# Fitting a minibinder to the EcoprrI specificity protein

A binder at this site has two chemical jobs: covering greasy side chains spread across several helices, and satisfying the backbone hydrogen-bonding groups of an exposed strand edge. The target was the specificity protein of the type I restriction enzyme EcoprrI, from Gammaproteobacteria, and the binder had 74 residues. Every structure and binding effect here was computed with a prediction model, not measured.

Target sequence: MSQLSYMEKLLDGVEVEWKALKDVLVRTKGTKITAGQMKTIHKDGAPLKIFAGGKTVAFVDFEDIPEKDVNREPSIIVKSRGFIEFEYYEKPFSHKNEMWSYHSDDDAIHIKFVYHFLKLNEPAFFKTVVA

Starting binder: MSIKDFLRELLREGREINQKVAEEQAEALRRSGKDPEDVFLIPGRLYVVVIDIAKVDKKVLEEMINELEELVEQ

Folding the sequences together gives this model.
């Protein structure tokens, strides 16, 4: 019995498909900002999180970012300068334009499951990208 | 076979698929004269597993998520 056939039986005949991320989730755009600007406008306790690649983050007021660039959907944040790293975030946020994030418009998609799956695949992506 | 063993096999398959995707993207960059280390890779071409959660027993889904969370924390 193949592994795919086994998975279908475990899920009581529910279809399990491999699809490209871009065909399943909706890309959320970022905002034009530098790491230096993030450091300057950062305020402890402010409600809006701004991601840059790696570990750089800031918390800012909503007024600091154009409203059109604020993302309010639970999202998978992709930190992929030279390697790929995933983070899951449910509160309002934005990020640098060069970064990618994804959310779902489809209630049939369990975005947290997709996140955990991607997170556990990081070591393989990391080695491939860096080599 | 346990849910944990099932998920580990699913993850193994995903790594195989996505390693090929990453290798293809890196090769395309090298052919265009670009260094893969200096550019963002496009994550939209990575494959994910899709399950219609409306058709999955809630307890099974919860157990799958919990097992994935445990694996991440190791």
């Amino acid at each position: 019995m193949s592994q795919l056939s086994y998975m279908e039986k475990l899920l009581d005949g529910v279809e399990v498909e491999w699809k490209a991320l871009k065909d399943v989730l909706v890309r959320t755009k970022g905002t034009k900002i530098t790491a230096g600007q993030m450091k300057t406008i950062h305020k402890d306790g402010a409600p809006l999180k701004i991601f840059a690649g790696g570990k750089t983050v800031a918390f800012v007021d909503f007024e600091d970012i154009p409203e059109k660039d604020v993302n309010r959907e639970p999202s998978i944040i992709v930190k992929s300068r030279g390697f790929i790293e995933f983070e899951y975030y449910e509160k309002p946020f934005s990020h640098k334009n060069e970064m990618w994030s994804y959310h779902s418009d489809d209630d049939a998609i369990h975005i947290k499951f997709v996140y955990h799956f991607l997170k556990l695949n990081e070591p393989a992506f990391f080695k491939t990208v860096v080599a | 076979m346990s849910i944990k063993d099932f998920l580990r096999e699913l993850l193994r398959e995903g790594r195989e698929i996505n390693q090929k995707v990453a290798e293809e993207q890196a090769e395309a960059l090298r052919r265009s004269g670009k260094d893969p280390e200096d550019v963002f890779l496009i994550p939209g071409r990575l494959y994910v597993v899709v399950i219609d959660i409306a058709k999955v027993d809630k307890k099974v889904l919860e157990e799958m998520i919990n097992e994935l969370e445990e694996l991440v924390e190791q």

At the start, binder residues 44 to 50 ran along target residues 17 to 22, pairing backbone to backbone. The binder's first helix lay against target Trp18, Phe117 and Leu120, and its second against Phe113 and His116. Each variant made two substitutions, always in the binder, and was compared with the best design so far.

## The strand and the loop leading into it

With Asn18Ser and Tyr47Phe, predicted binding was reduced. Binder Asn18 had no steady contact, whereas Tyr47 had rested on target Trp18, Lys19 and Ala20. The variant could not be placed confidently, so it was unclear whether the missing hydroxyl was responsible.

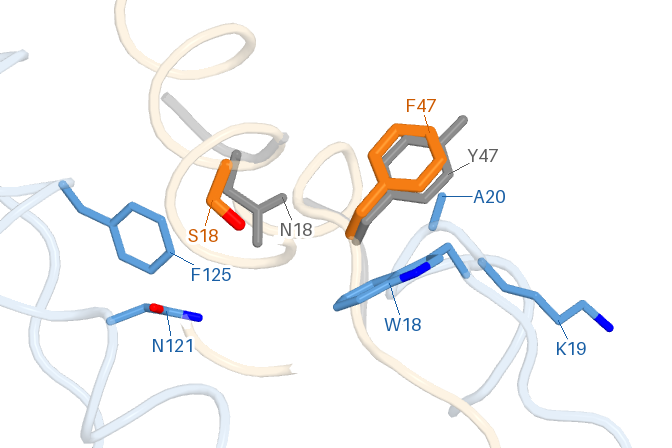
Tyr47Phe and Asn18Ser near target Trp18, Lys19, Ala20, Asn121 and Phe125, with old side chains gray, new ones orange and target residues blue. These views use one predicted model apiece and draw its polar contacts as dashes; the description keeps to bonds found in a majority of the models.

Gln19Glu with Phe40Leu left predicted binding essentially unchanged. Binder residue 19, previously just grazing the target, now met its Ala124 and formed a salt bridge with its Lys127. The smaller Leu40 kept target Ser80 and Arg81 but lost Glu98.

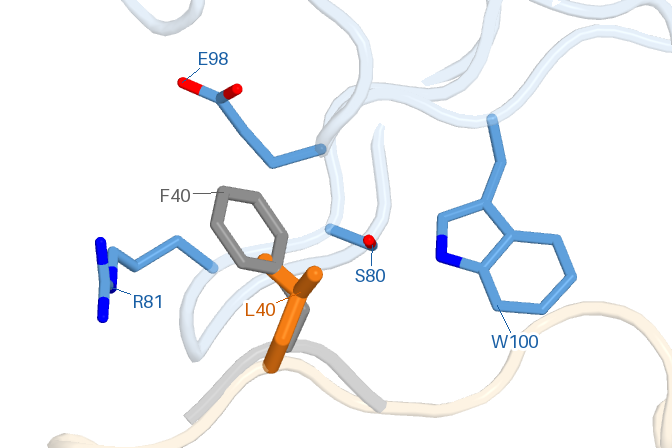
Phe40Leu beside target Ser80, Arg81, Glu98 and Trp100.

Ile42Phe plus Gly44Ile came out behind in the prediction, with no reliable pose. Binder Ile42 had leaned on target Trp100, and Gly44 had made backbone hydrogen bonds with target Leu21 and Lys22. Added hydrophobic bulk may have disturbed this loop.

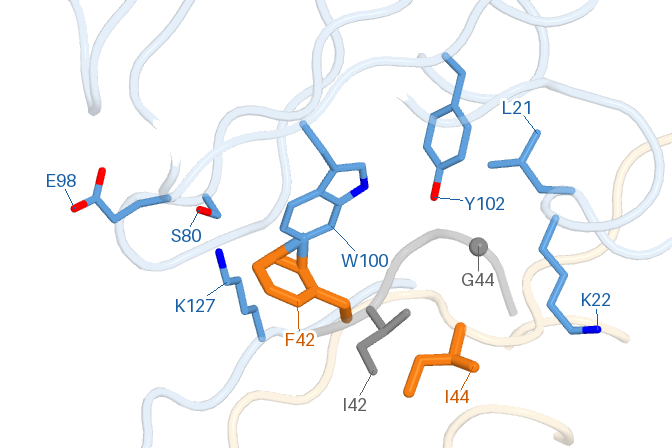
Ile42Phe and Gly44Ile near target Leu21, Lys22, Trp100 and Tyr102.

Computed binding fell sharply with Gly44Phe and Ile65Asn, and the pose was again uncertain. This pair put a ring at the same hydrogen-bonded loop position and a polar amide where binder Ile65 had touched target His110. Either could have done the damage.

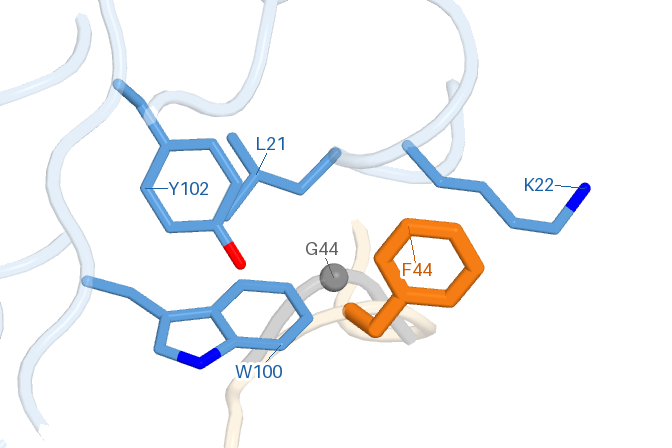
Gly44Phe near target Leu21, Lys22, Trp100 and Tyr102.

## The first helix and the neighboring loop

Leu10Ala and Gln19Asp made no real difference to predicted binding. Shortening binder residue 10 loosened its contact with target Trp18, while Asp19 gained a hydrogen bond to the backbone of target Ala124. The effects may have cancelled, or both been small.

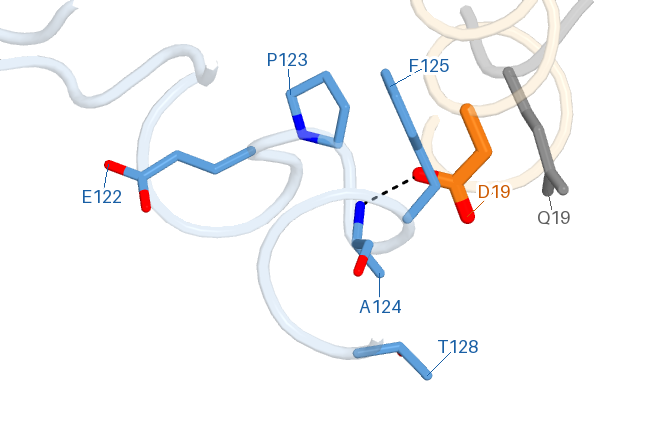
Gln19Asp beside target Pro123, Ala124, Phe125 and Thr128.

Glu9His with Arg15Lys also came out level in the prediction. Binder residue 9 still touched target Gln3. Lys15 gave up the arginine's hydrogen bonds to target Leu120 and Asn121, which suggested that these bonds contributed little.

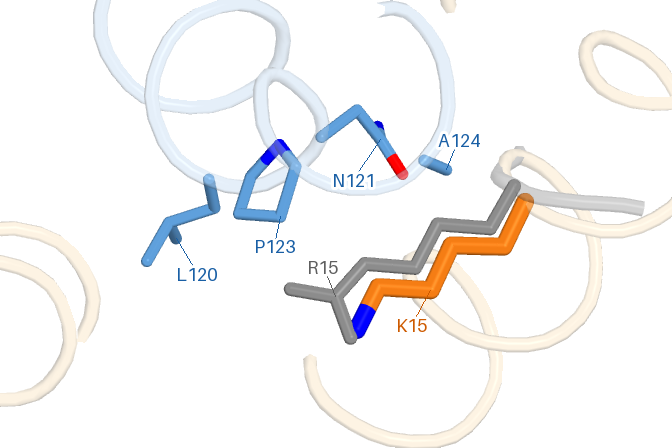
Arg15Lys beside target Leu120, Asn121, Pro123 and Ala124.

After Val39Thr and Val60Tyr, computed binding held steady. Binder Thr39 added a backbone hydrogen bond with target Gly82, but residue 60, in the second helix, only brushed the target as either valine or tyrosine. The starting design remained the best so far.

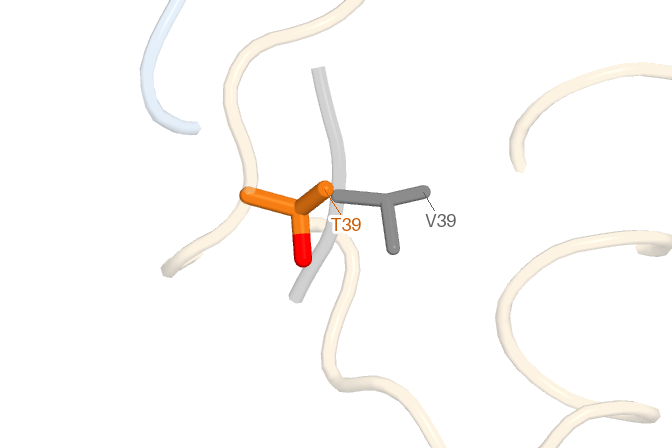
Val39Thr, with no target residue close enough to be drawn.

Arg15Trp together with Leu46Ala improved predicted binding, and both were carried forward. Binder Trp15 lost the arginine's hydrogen bonds and only skimmed target Asn121 and Ala124. Ala46 kept its backbone bond to target Leu21 but exchanged contact with Ile84 for Phe125. The whole binder shifted, bringing its Ile3, Phe6 and Leu7 against target Met7, Leu11 and Phe113, respectively. The smaller residue 46 may have allowed this reseating, though neither substitution was tested alone.

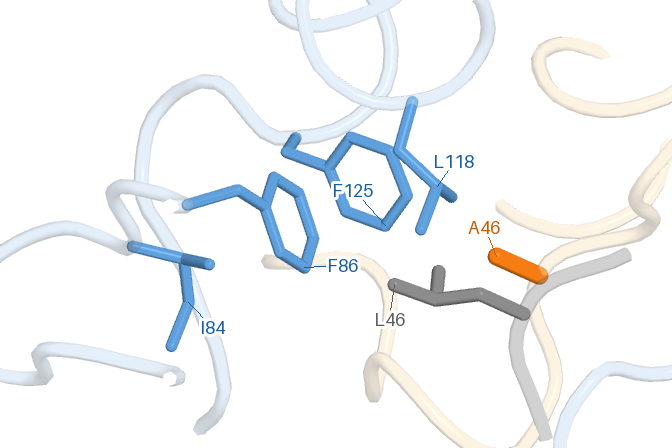
Leu46Ala among target Ile84, Phe86, Leu118 and Phe125.

## Along the strand and at its ends

Computed binding went down with Leu41Val and Val50Leu. The shorter binder Val41 retained target Phe125 but lost Ala124. Leu50 kept its backbone bond to target Glu17 and added contact with Val24. Leucine favors strands less than valine does, which may have mattered, but the contacts gave no clear explanation.

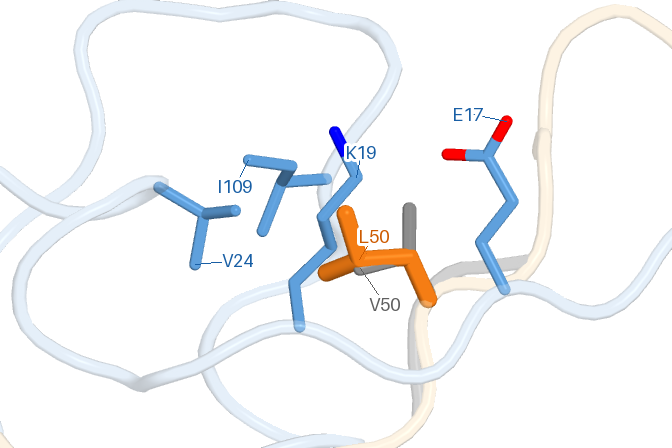
Val50Leu near target Glu17, Lys19, Val24 and Ile109.

Gly44Glu with Ile53Ala came out ahead in the prediction and became the best design so far. Binder Glu44 preserved the backbone bonds to target Leu21 and Lys22, while its new side chain lay against Tyr102 and formed a salt bridge with Arg27. Position 44 therefore had room for a side chain, and an acid plausibly suited the nearby positive charge. Binder Ala53 stayed against target His110 and gained a backbone bond to Ala108, so it may have shared the credit.

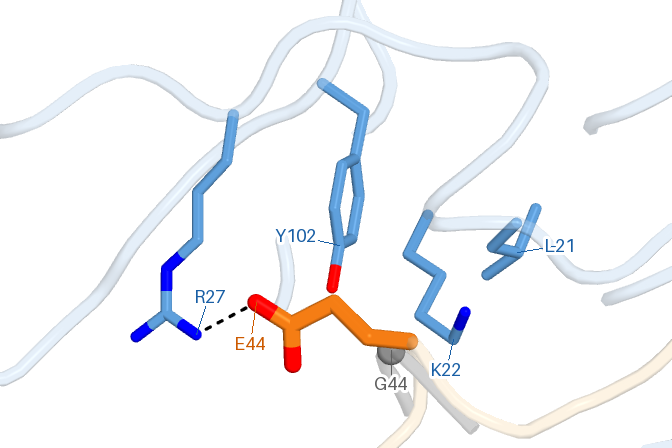
Gly44Glu beside target Leu21, Lys22, Arg27 and Tyr102.

Predicted binding was about the same with Val49Pro and Ala53Val, and neither was kept. Binder Pro49 touched target Trp18, Phe113 and Phe117 just as valine had, and Val53 retained the bond to target Ala108. Proline lacks a backbone NH and often disrupts strands, but here the strand's bonds to the target came from the flanking residues 48 and 50.

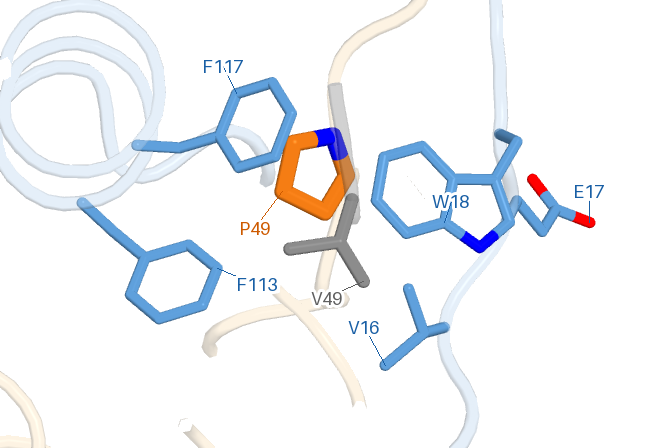
Val49Pro beside target Trp18, Phe113 and Phe117.

Glu44Leu and Glu69Lys greatly reduced predicted binding. Binder Leu44 lost both the backbone bonds and the salt bridge, settling instead among target Leu21, Ile84, Phe86 and Phe125. This hydrophobic patch may have drawn the loop out of its pairing. Binder Lys69 still touched target His116, but its reversed charge near target Lys112 could also have hurt.

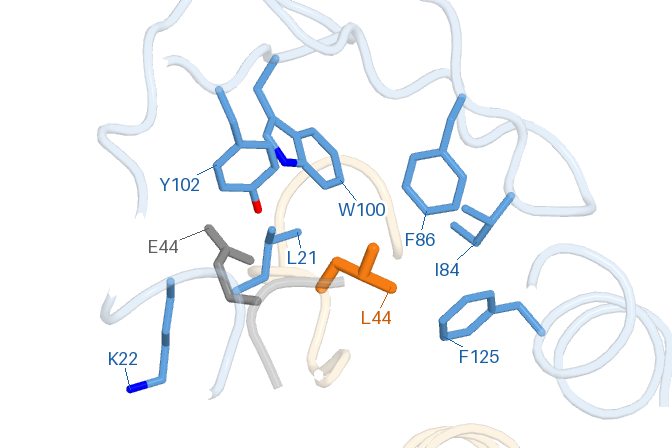
Glu44Leu among target Leu21, Lys22, Ile84, Phe86 and Phe125.

## Around target Val16, Trp18 and Phe117

The variant with Leu10Gly and Ile51Phe fell behind in the prediction. Binder Gly10 all but lost contact with target Trp18, and Phe51 traded target Val16 for Leu11 and Phe113. Alanine had been tolerated at position 10 earlier, so glycine's tendency to destabilize helices, or the bulkier residue 51, seemed likelier causes than lost leucine contacts alone.

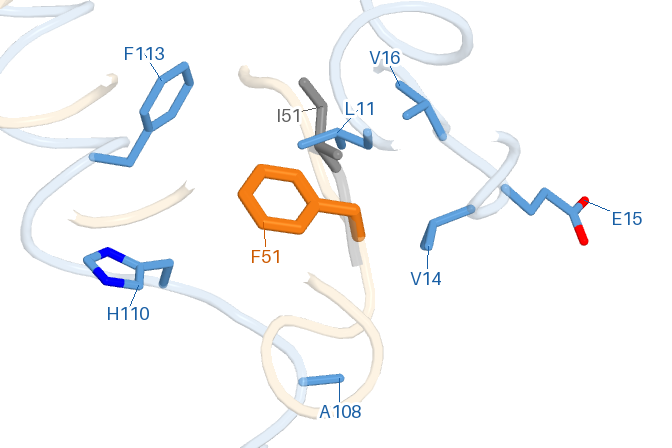
Ile51Phe near target Leu11, Val16 and Phe113.

Computed binding went up with Gly14Met and Val49Pro, and this became the best design so far. Binder Gly14 had hardly reached the target, but methionine extended to its Trp18, Phe117, Leu118 and Asn121. Pro49 stayed on target Trp18 and Phe117 while leaving Phe113. Since proline had appeared in a neutral variant before, the likelier source of the gain was a flexible, helix-friendly side chain filling a hydrophobic gap.

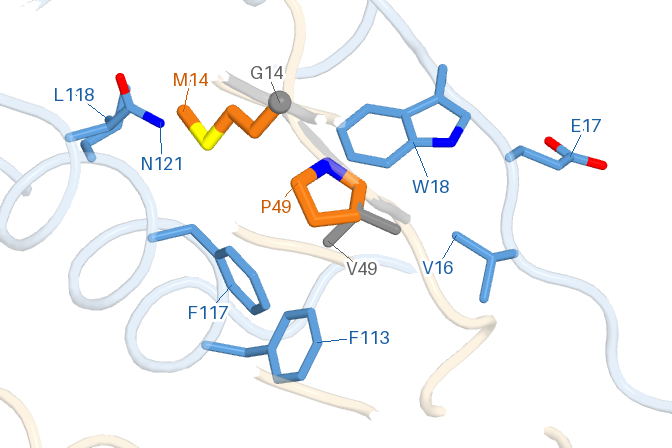
Gly14Met and Val49Pro around target Trp18, Phe117, Leu118 and Asn121.

Ala22Asn with Pro49Lys came out far behind in the prediction. Binder residue 22 swapped contact with target Thr128 for a hydrogen bond to the Ala124 backbone. Lys49 lay along target Val16, Glu17 and Trp18, abandoning Phe117, which both valine and proline had covered. A charged side chain probably suited this aromatic patch poorly, although Asn22 could not be ruled out.

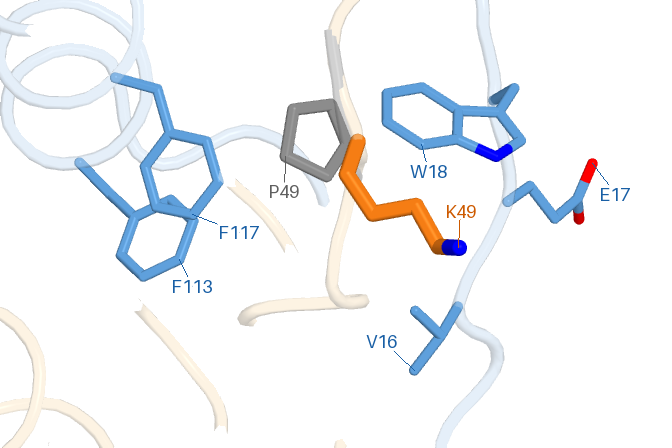
Pro49Lys near target Val16, Glu17, Trp18 and Phe117.

## The strand's flanks and the second helix

Val50Ile and Ala54Gln left computed binding where it was. Binder Ile50, beta-branched like valine, kept the backbone bond to target Glu17 and the contacts with Lys19 and Ile109. Residue 54 touched target Asp107 in either form.

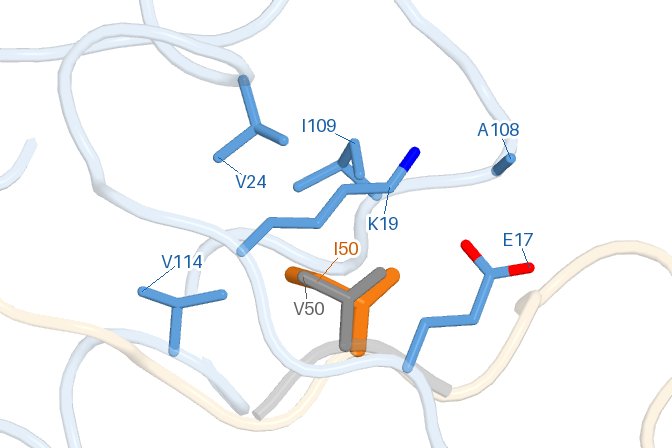
Val50Ile beside target Glu17, Lys19 and Ile109.

With Glu44Gln and Leu68Ala, predicted binding was effectively unchanged. Binder Gln44 lost the salt bridge to target Arg27 and the backbone bond to Leu21, but kept the bond to Lys22 and added one to Tyr102. Ala68 retained target His116 while losing Phe113 and Phe117. Position 44 thus seemed to need polarity more than charge.

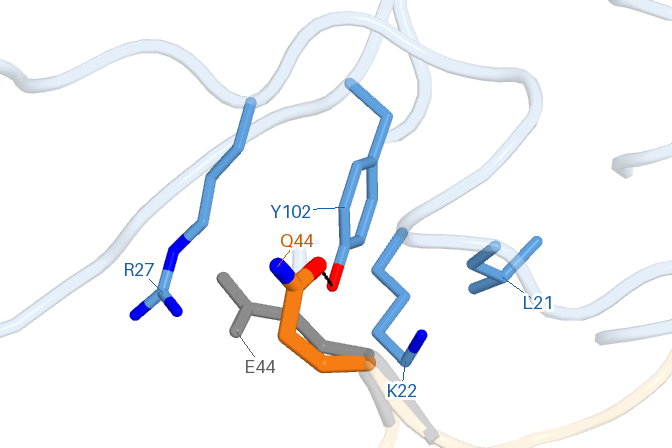
Glu44Gln beside target Leu21, Lys22, Arg27 and Tyr102.

## What this target wants from a binder

The best design overall carried Gly14Met, Arg15Trp, Gly44Glu, Leu46Ala, Val49Pro and Ile53Ala. Its predicted binding was far better than that of the start, with a confidently modelled interface.

Final binder: MSIKDFLRELLREMWEINQKVAEEQAEALRRSGKDPEDVFLIPERAYVPVIDAAKVDKKVLEEMINELEELVEQ

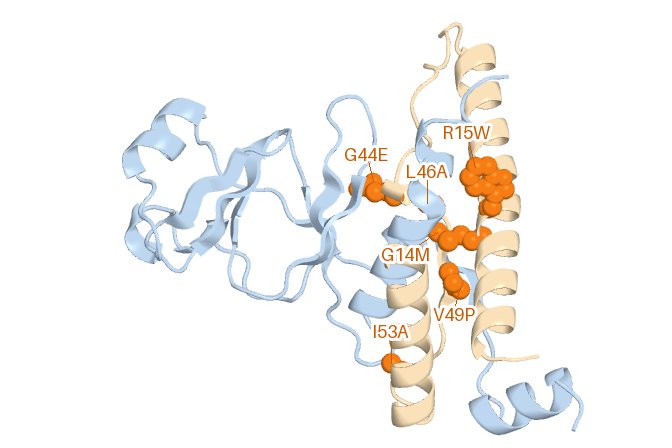
The final complex, with the target pale blue, the binder pale orange and side chains that differ from the start as orange spheres.

The predictions favored a binder that paired its backbone at positions 44, 46, 48 and 50 with the target stretch from Glu17 to Lys22, and at 53 with target Ala108. They also favored nonpolar cover for target Trp18 and Phe117, from methionine at binder position 14 and proline or valine at 49. Elsewhere on the binder, they preferred glutamate or glutamine at 44, valine or isoleucine at 50, and alanine at 46 in company with Trp15. Alanine or valine served at 53.

Large hydrophobic residues at binder position 44, lysine at 49, glycine at 10 and phenylalanine at 51 appeared only in variants with reduced predicted binding. They looked worth avoiding, though each came with a second substitution. Extra polar contacts at the rim, from binder positions 19 and 39, brought no evident gain in the predictions.